# Editing a minibinder against a Paenibacillus phage tail terminator

The target is a phage tail terminator family protein from Paenibacillus.

Target sequence: MIETLNGIKGKLHELEPEIPIYNEQVGEGNQGPAFLVMQIKSEQLNGLNGRYIRTTQYDVEYFPDLNSPSKIEDCRSMGERLYEALAFINVNGQIRAKAMSYEIINRVLHFHVNFTVTLFEEKPVEPKMQKLEEEVRT

Starting minibinder: SERERRAMREELRRLASAMDELIDRMMKAAEKAGGKAGKALIRALYRLQRAFSRVIYRLLLALQ

Every structure and binding effect described here is computed, and none is measured.

## Step 1: R50→K/R54→G

The binder's R50 lies against target V26 and F63 and hydrogen-bonds to the N30 backbone, while its R54 rests on target L36 and E61. What happens when both arginines go?

Predicted binding hardly changes, and the starting design remains the incumbent. K50 still meets target F63, while G54 only grazes target H110. Neither arginine appears essential.

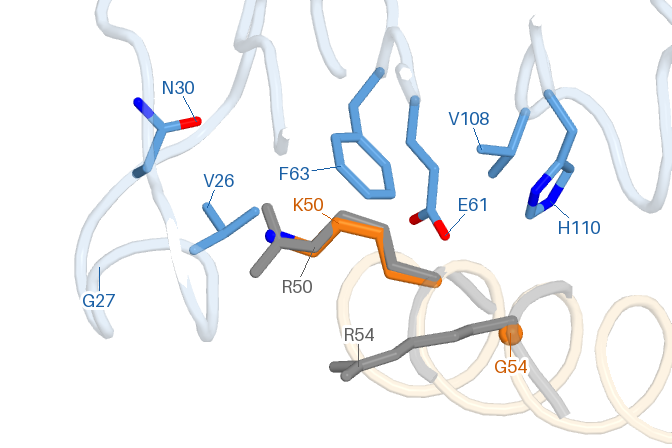
R50→K/R54→G near target V26, N30, E61 and F63, with old side chains gray, new ones orange and target residues blue. Each close-up shows one of several predicted models, with close polar atoms joined by dashes; some don't hold up in repeat predictions, and the text doesn't count them.

## Step 2: S53→E/I56→F

Binder S53 hydrogen-bonds to the target's H110 and I105 backbone, nestling against N106 and V108. Binder I56 leans on target I105. How do larger side chains fare here?

The variant is predicted to bind worse. It has no reliable modelled pose, so crowding is only a guess, and either edit could be responsible.

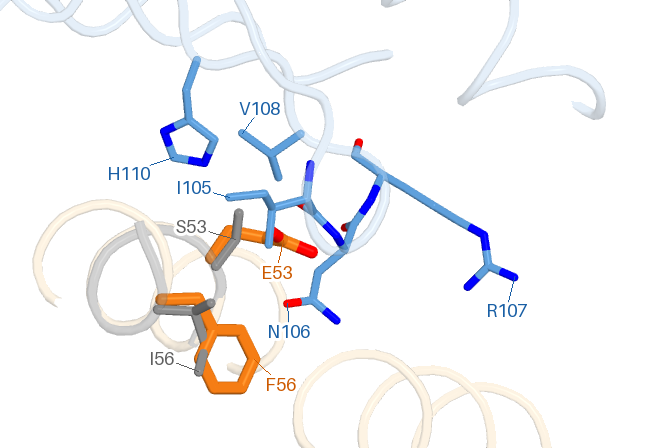
S53→E/I56→F laid onto the incumbent's pose, beside target I105, N106, V108 and H110.

## Step 3: R43→S/S53→N

Binder R43 touches target Q31, and S53 bridges the target's I105 backbone and H110. Can two other polar residues do their jobs?

Together they are predicted to weaken binding greatly, and the binder cannot be placed with confidence. Asparagine can form hydrogen bonds, but may be too large for serine's niche.

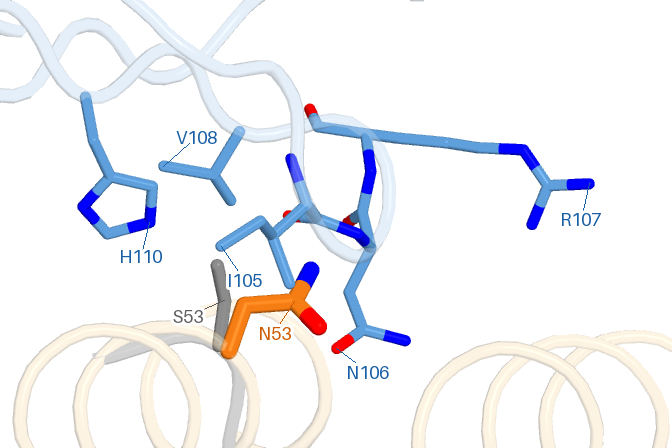
S53→N superimposed on the incumbent's pose, with target I105, V108 and H110.

## Step 4: S53→Y

Tyrosine carries a hydroxyl, as serine does. What if it replaces binder S53, next to target I105, N106, V108 and H110, with nothing else changed?

This edit alone is expected to reduce affinity sharply. Again no trustworthy pose emerges. The likeliest reading, which also fits glutamate and asparagine, is that this site has room for only a small side chain.

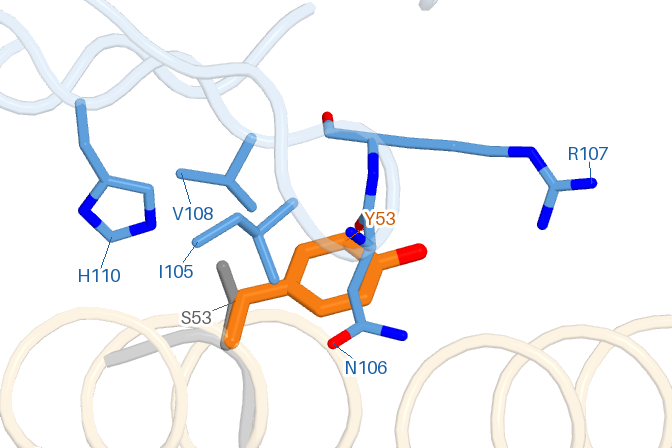
S53→Y laid onto the incumbent's pose, among target I105, N106, V108 and H110.

## Step 5: A29→E/F52→M

Binder A29 has no lasting contact with the target, while F52 sits against target N106. What comes of adding a charge at one and a flexible chain at the other?

The pair is predicted to strengthen binding, and this design becomes the incumbent. E29 makes no steady contact either, and M52 just brushes N106. Binder Q49 gains a hydrogen bond to the target's N106 backbone, while D20 loses its salt bridge to target R107 and Y57 leaves target I105. Removing the ring may let Q49 settle, or glutamate may help the binder's own fold; this step cannot separate the two.

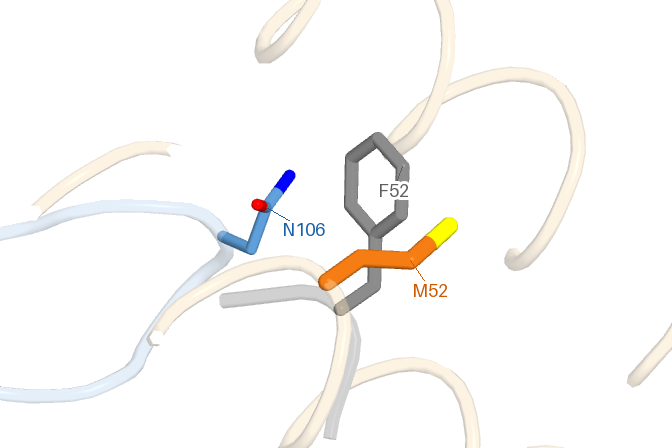
F52→M beside target N106.

## Step 6: Y46→N/L61→R

In the incumbent, Y46 lies across target Q31 and L66 and hydrogen-bonds to the G32 backbone. Binder L61 scarcely reaches target I40. What follows from shortening one and lengthening the other?

The new design is predicted to bind better, so both edits are carried forward. R61 lies against target H112 and hydrogen-bonds to it, while N46 keeps only target L66. Binder Q49 loses its new hydrogen bond, and R50 slips off target V26. Arginine's reach and polar tip probably outweigh those losses.

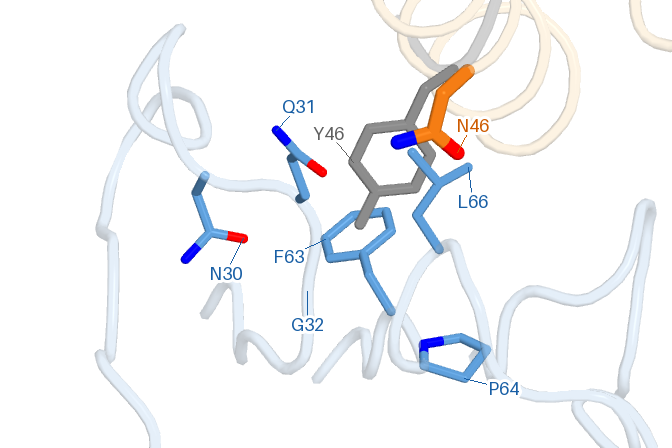
Y46→N with target Q31, G32, P64 and L66.

## Step 7: A16→L/M27→W

The backbone of binder A16 hydrogen-bonds to target N106, and M27 skims target L66. What does more hydrophobic bulk on the first helix do?

It is predicted to diminish binding severely. Yet L16 meets target I105 and N106, and W27 reaches target L66 and K71. These added contacts do not explain the result, though the bulk might strain the fit between the binder's helices.

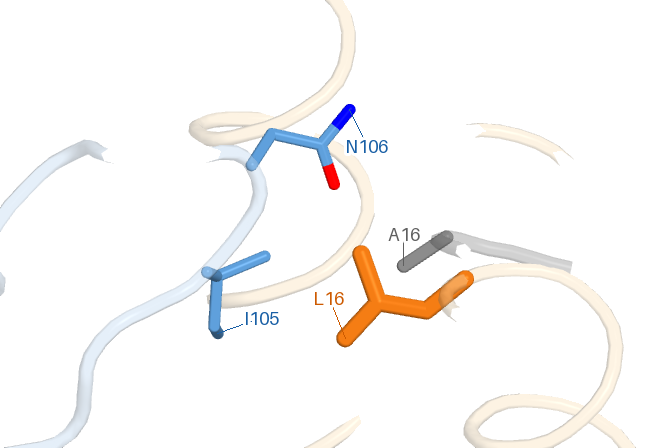
A16→L next to target I105 and N106.

## Step 8: D20→L

Binder D20 touches target N106 and R107 and hydrogen-bonds to the former. Can leucine, similar in shape but nonpolar, stand in?

The swap is expected to reduce affinity. L20 touches the same residues, but its side chain cannot hydrogen-bond. Binder A16 also loses its hydrogen bond to N106, and S53 its contact there. New hydrogen bonds from binder Q49 and Y57 apparently do not compensate, suggesting that target N106 needs a polar partner here.

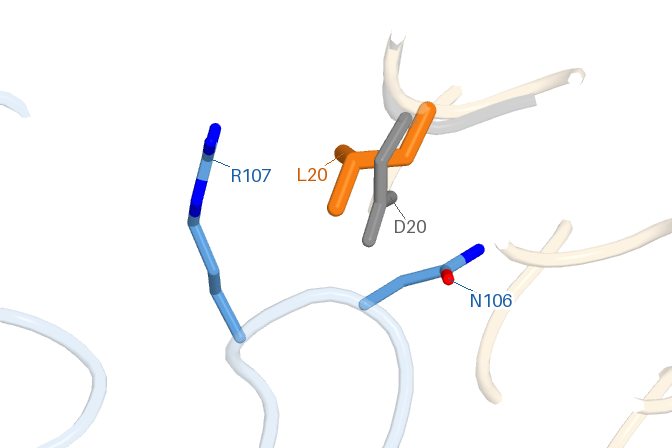
D20→L facing target N106 and R107.

## Step 9: I56→V/Y57→L

Binder I56 rests on target I105, and Y57 spreads over target D59, E103 and H110. How does the interface respond to trimming both?

The trimmed design is predicted to bind far worse, with no dependable pose. Smaller side chains may cover the target's strands too poorly, although the share of each edit is unknown.

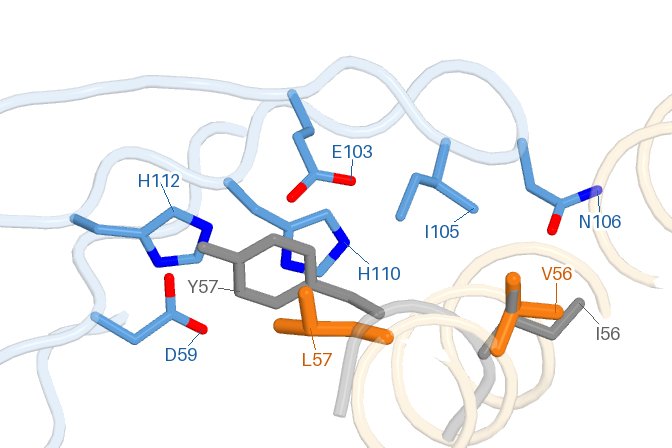
I56→V/Y57→L with target D59, E103, I105 and H110.

## Step 10: R13→K/D24→E

Binder R13 forms a salt bridge with target E103, as binder D24 does with target R107. Does it matter which residues supply the charges?

These edits are predicted to weaken binding. E24 keeps its bridge, but K13 has no stable contact, and binder A16 and D20 lose their hydrogen bonds to target N106. Lysine may lack the necessary reach, or the longer glutamate may displace the helix.

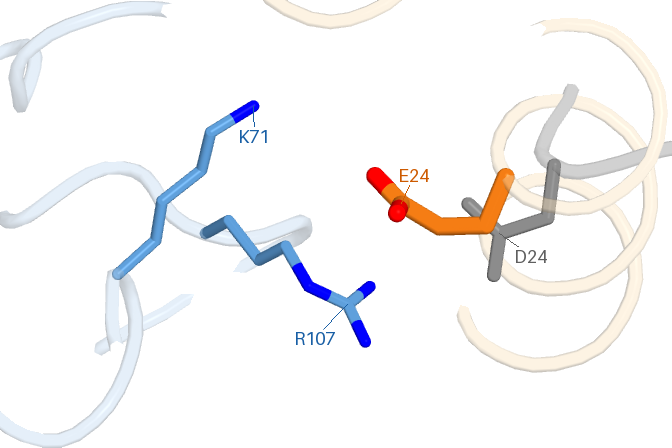
D24→E near target K71 and R107.

## Step 11: Q49→S

Binder Q49 lies alongside target N106. What if a shorter polar residue takes its place?

Serine is predicted to diminish binding. It makes only glancing contact with target N106, which also loses its hydrogen bonds to binder A16 and D20 and its contact with binder S53. Glutamine's length plausibly helps hold this target loop against both helices.

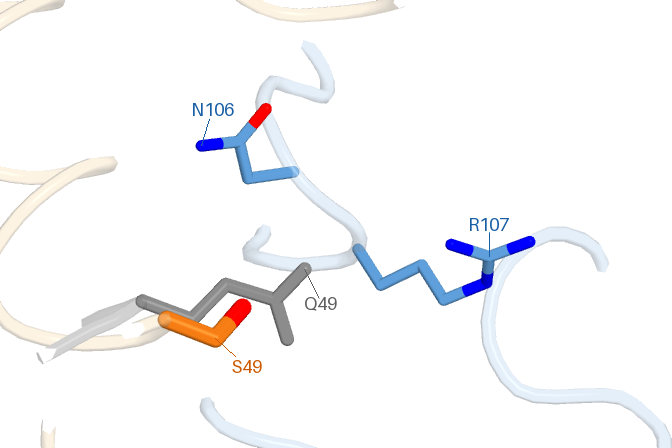
Q49→S beside target N106 and R107.

## Step 12: D24→H/R61→L

Binder D24 pairs its charge with target R107, and R61 hydrogen-bonds to target H112. What happens with histidine at the first position and the original leucine at the second?

The combination is expected to reduce affinity greatly. H24 touches R107 without a salt bridge, L61 merely grazes target I40, and binder A16 and D20 no longer hydrogen-bond to target N106. Losing polar anchors on both helices is the probable cost.

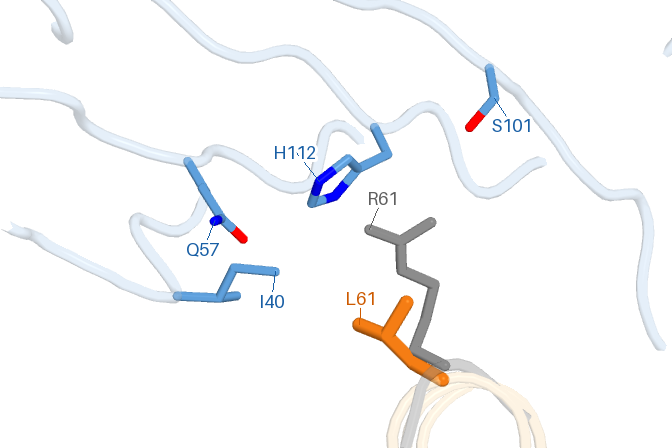
R61→L with target I40 and H112.

## Step 13: Y57→H/L60→V

Binder Y57 covers target D59, E103 and H110, while L60 presses on target I105. How do a smaller ring and a shorter branched chain compare?

This variant is predicted to bind worse. H57 hydrogen-bonds to target H110 and H112 and touches E103 and I105, but V60 gives up I105 and only just reaches E103. The new hydrogen bonds may not repay the lost nonpolar surface.

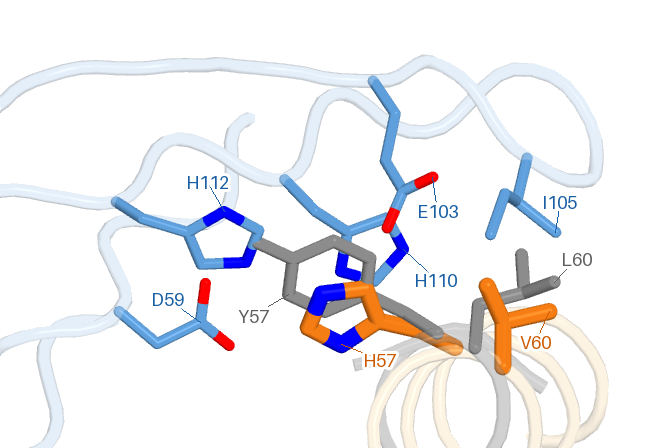
Y57→H/L60→V among target E103, I105, H110 and H112.

## Step 14: N46→W/R54→Q

Binder N46 touches only target L66, and R54 now forms a salt bridge with target E61. What is the net effect of adding a large ring and removing a charge?

Affinity is expected to stay about level, so the incumbent stands. W46 contacts target Q31, P64, L66 and K71 and hydrogen-bonds to the Q31 backbone. Q54 holds target E61 through a hydrogen bond. A gain at one site might offset a loss at the other, or both edits might be nearly neutral.

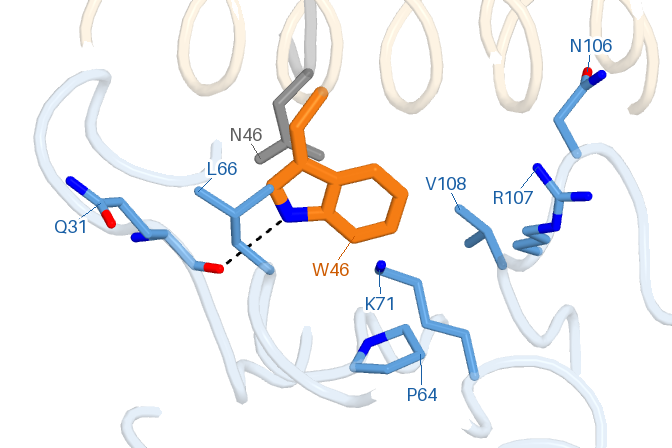
N46→W with target Q31, P64, L66 and K71.

## Step 15: Q49→R/Y57→I

Binder Q49 flanks target N106, and Y57 lies over target D59, E103 and H110. How do arginine and isoleucine suit these places?

They are predicted to weaken binding by a wide margin. R49 brings positive charge close to target K71 and R107, I57 loses target D59, and the hydrogen bonds from binder A16 and D20 to target N106 disappear. Repulsion and the missing ring could both contribute.

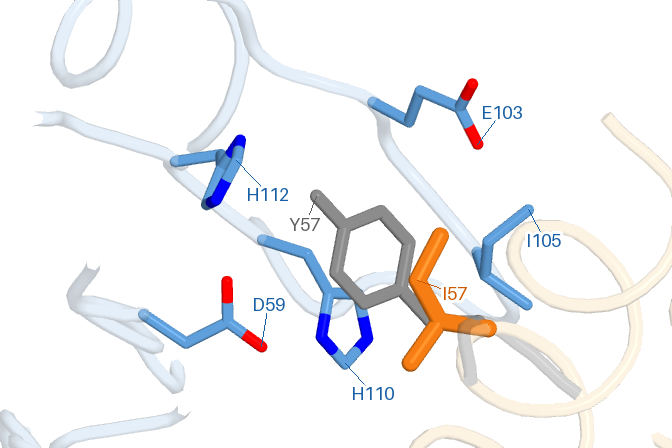
Y57→I near target D59, E103 and H110.

## Step 16: R54→I/Y57→L

Binder R54 pairs with target E61, near where Y57 meets target D59, E103 and H110. What does this patch make of purely hydrocarbon side chains?

The design is predicted to bind much worse, and its placement is uncertain. Since glycine and glutamine were tolerated at binder position 54, suspicion falls on Y57→L, though that edit is never tried alone.

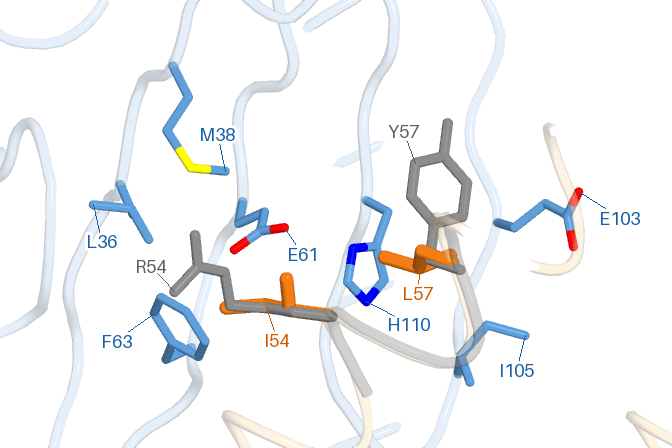
R54→I/Y57→L overlaid on the incumbent's pose, with target M38, E61, E103 and H110.

## Step 17: N46→Y

Binder N46 still contacts just target L66. What happens if the starting tyrosine returns, now alongside R61?

The edit is predicted to boost binding, giving a new incumbent. Y46 spans target Q31 and L66, and binder Q49 regains its hydrogen bond to the target's N106 backbone. Binder R50 recovers target V26 while releasing the N30 backbone. The ring probably fills the space by these loops better than asparagine. This design differs from that of step 5 only by L61→R, which points to arginine as the source of the gain in step 6.

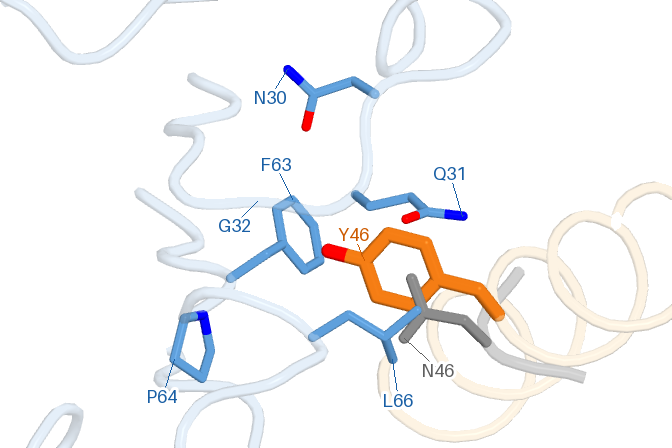
N46→Y beside target Q31, P64 and L66.

## What this target wants from a binder

The best design comes from step 17. It carries A29→E/F52→M/L61→R and is predicted to bind far better than the start.

Final sequence: SERERRAMREELRRLASAMDELIDRMMKEAEKAGGKAGKALIRALYRLQRAMSRVIYRLLRALQ

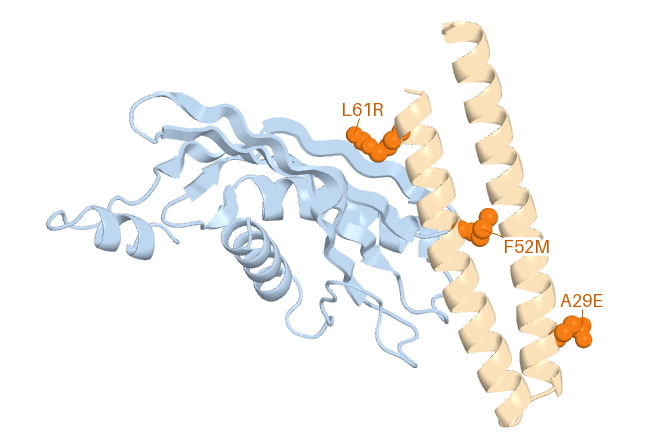
The whole final complex, with the target pale blue, the binder pale orange and the side chains from A29→E/F52→M/L61→R as orange spheres.

Along the target's strands, the predictions favor a small serine at binder position 53, hydrogen-bonded to the target's I105 backbone and H110. They favor tyrosine at 57, over target E103 and H110, and the hydrophobic I56 and L60 against target I105, although these three were changed only in paired edits. Arginine at 61 extends the interface to target H112.

Around the target's N106–R107 loop, they favor a polar network from the binder's D20, D24, Q49 and A16 backbone, with R13 pairing with target E103 nearby. Tyrosine is preferred to asparagine at binder position 46, against target Q31 and L66. Binder E29 and M52 are supported only as a pair, and positions 50 and 54 seem more forgiving.

The predictions argue against enlarging binder S53, shortening Q49 or making D20 nonpolar. Less directly, they discourage positive charge at 49, aliphatic residues at 57 and combined bulk at 16 and 27. Extra contacts alone are a poor guide, since several variants gain them and are still predicted to bind worse.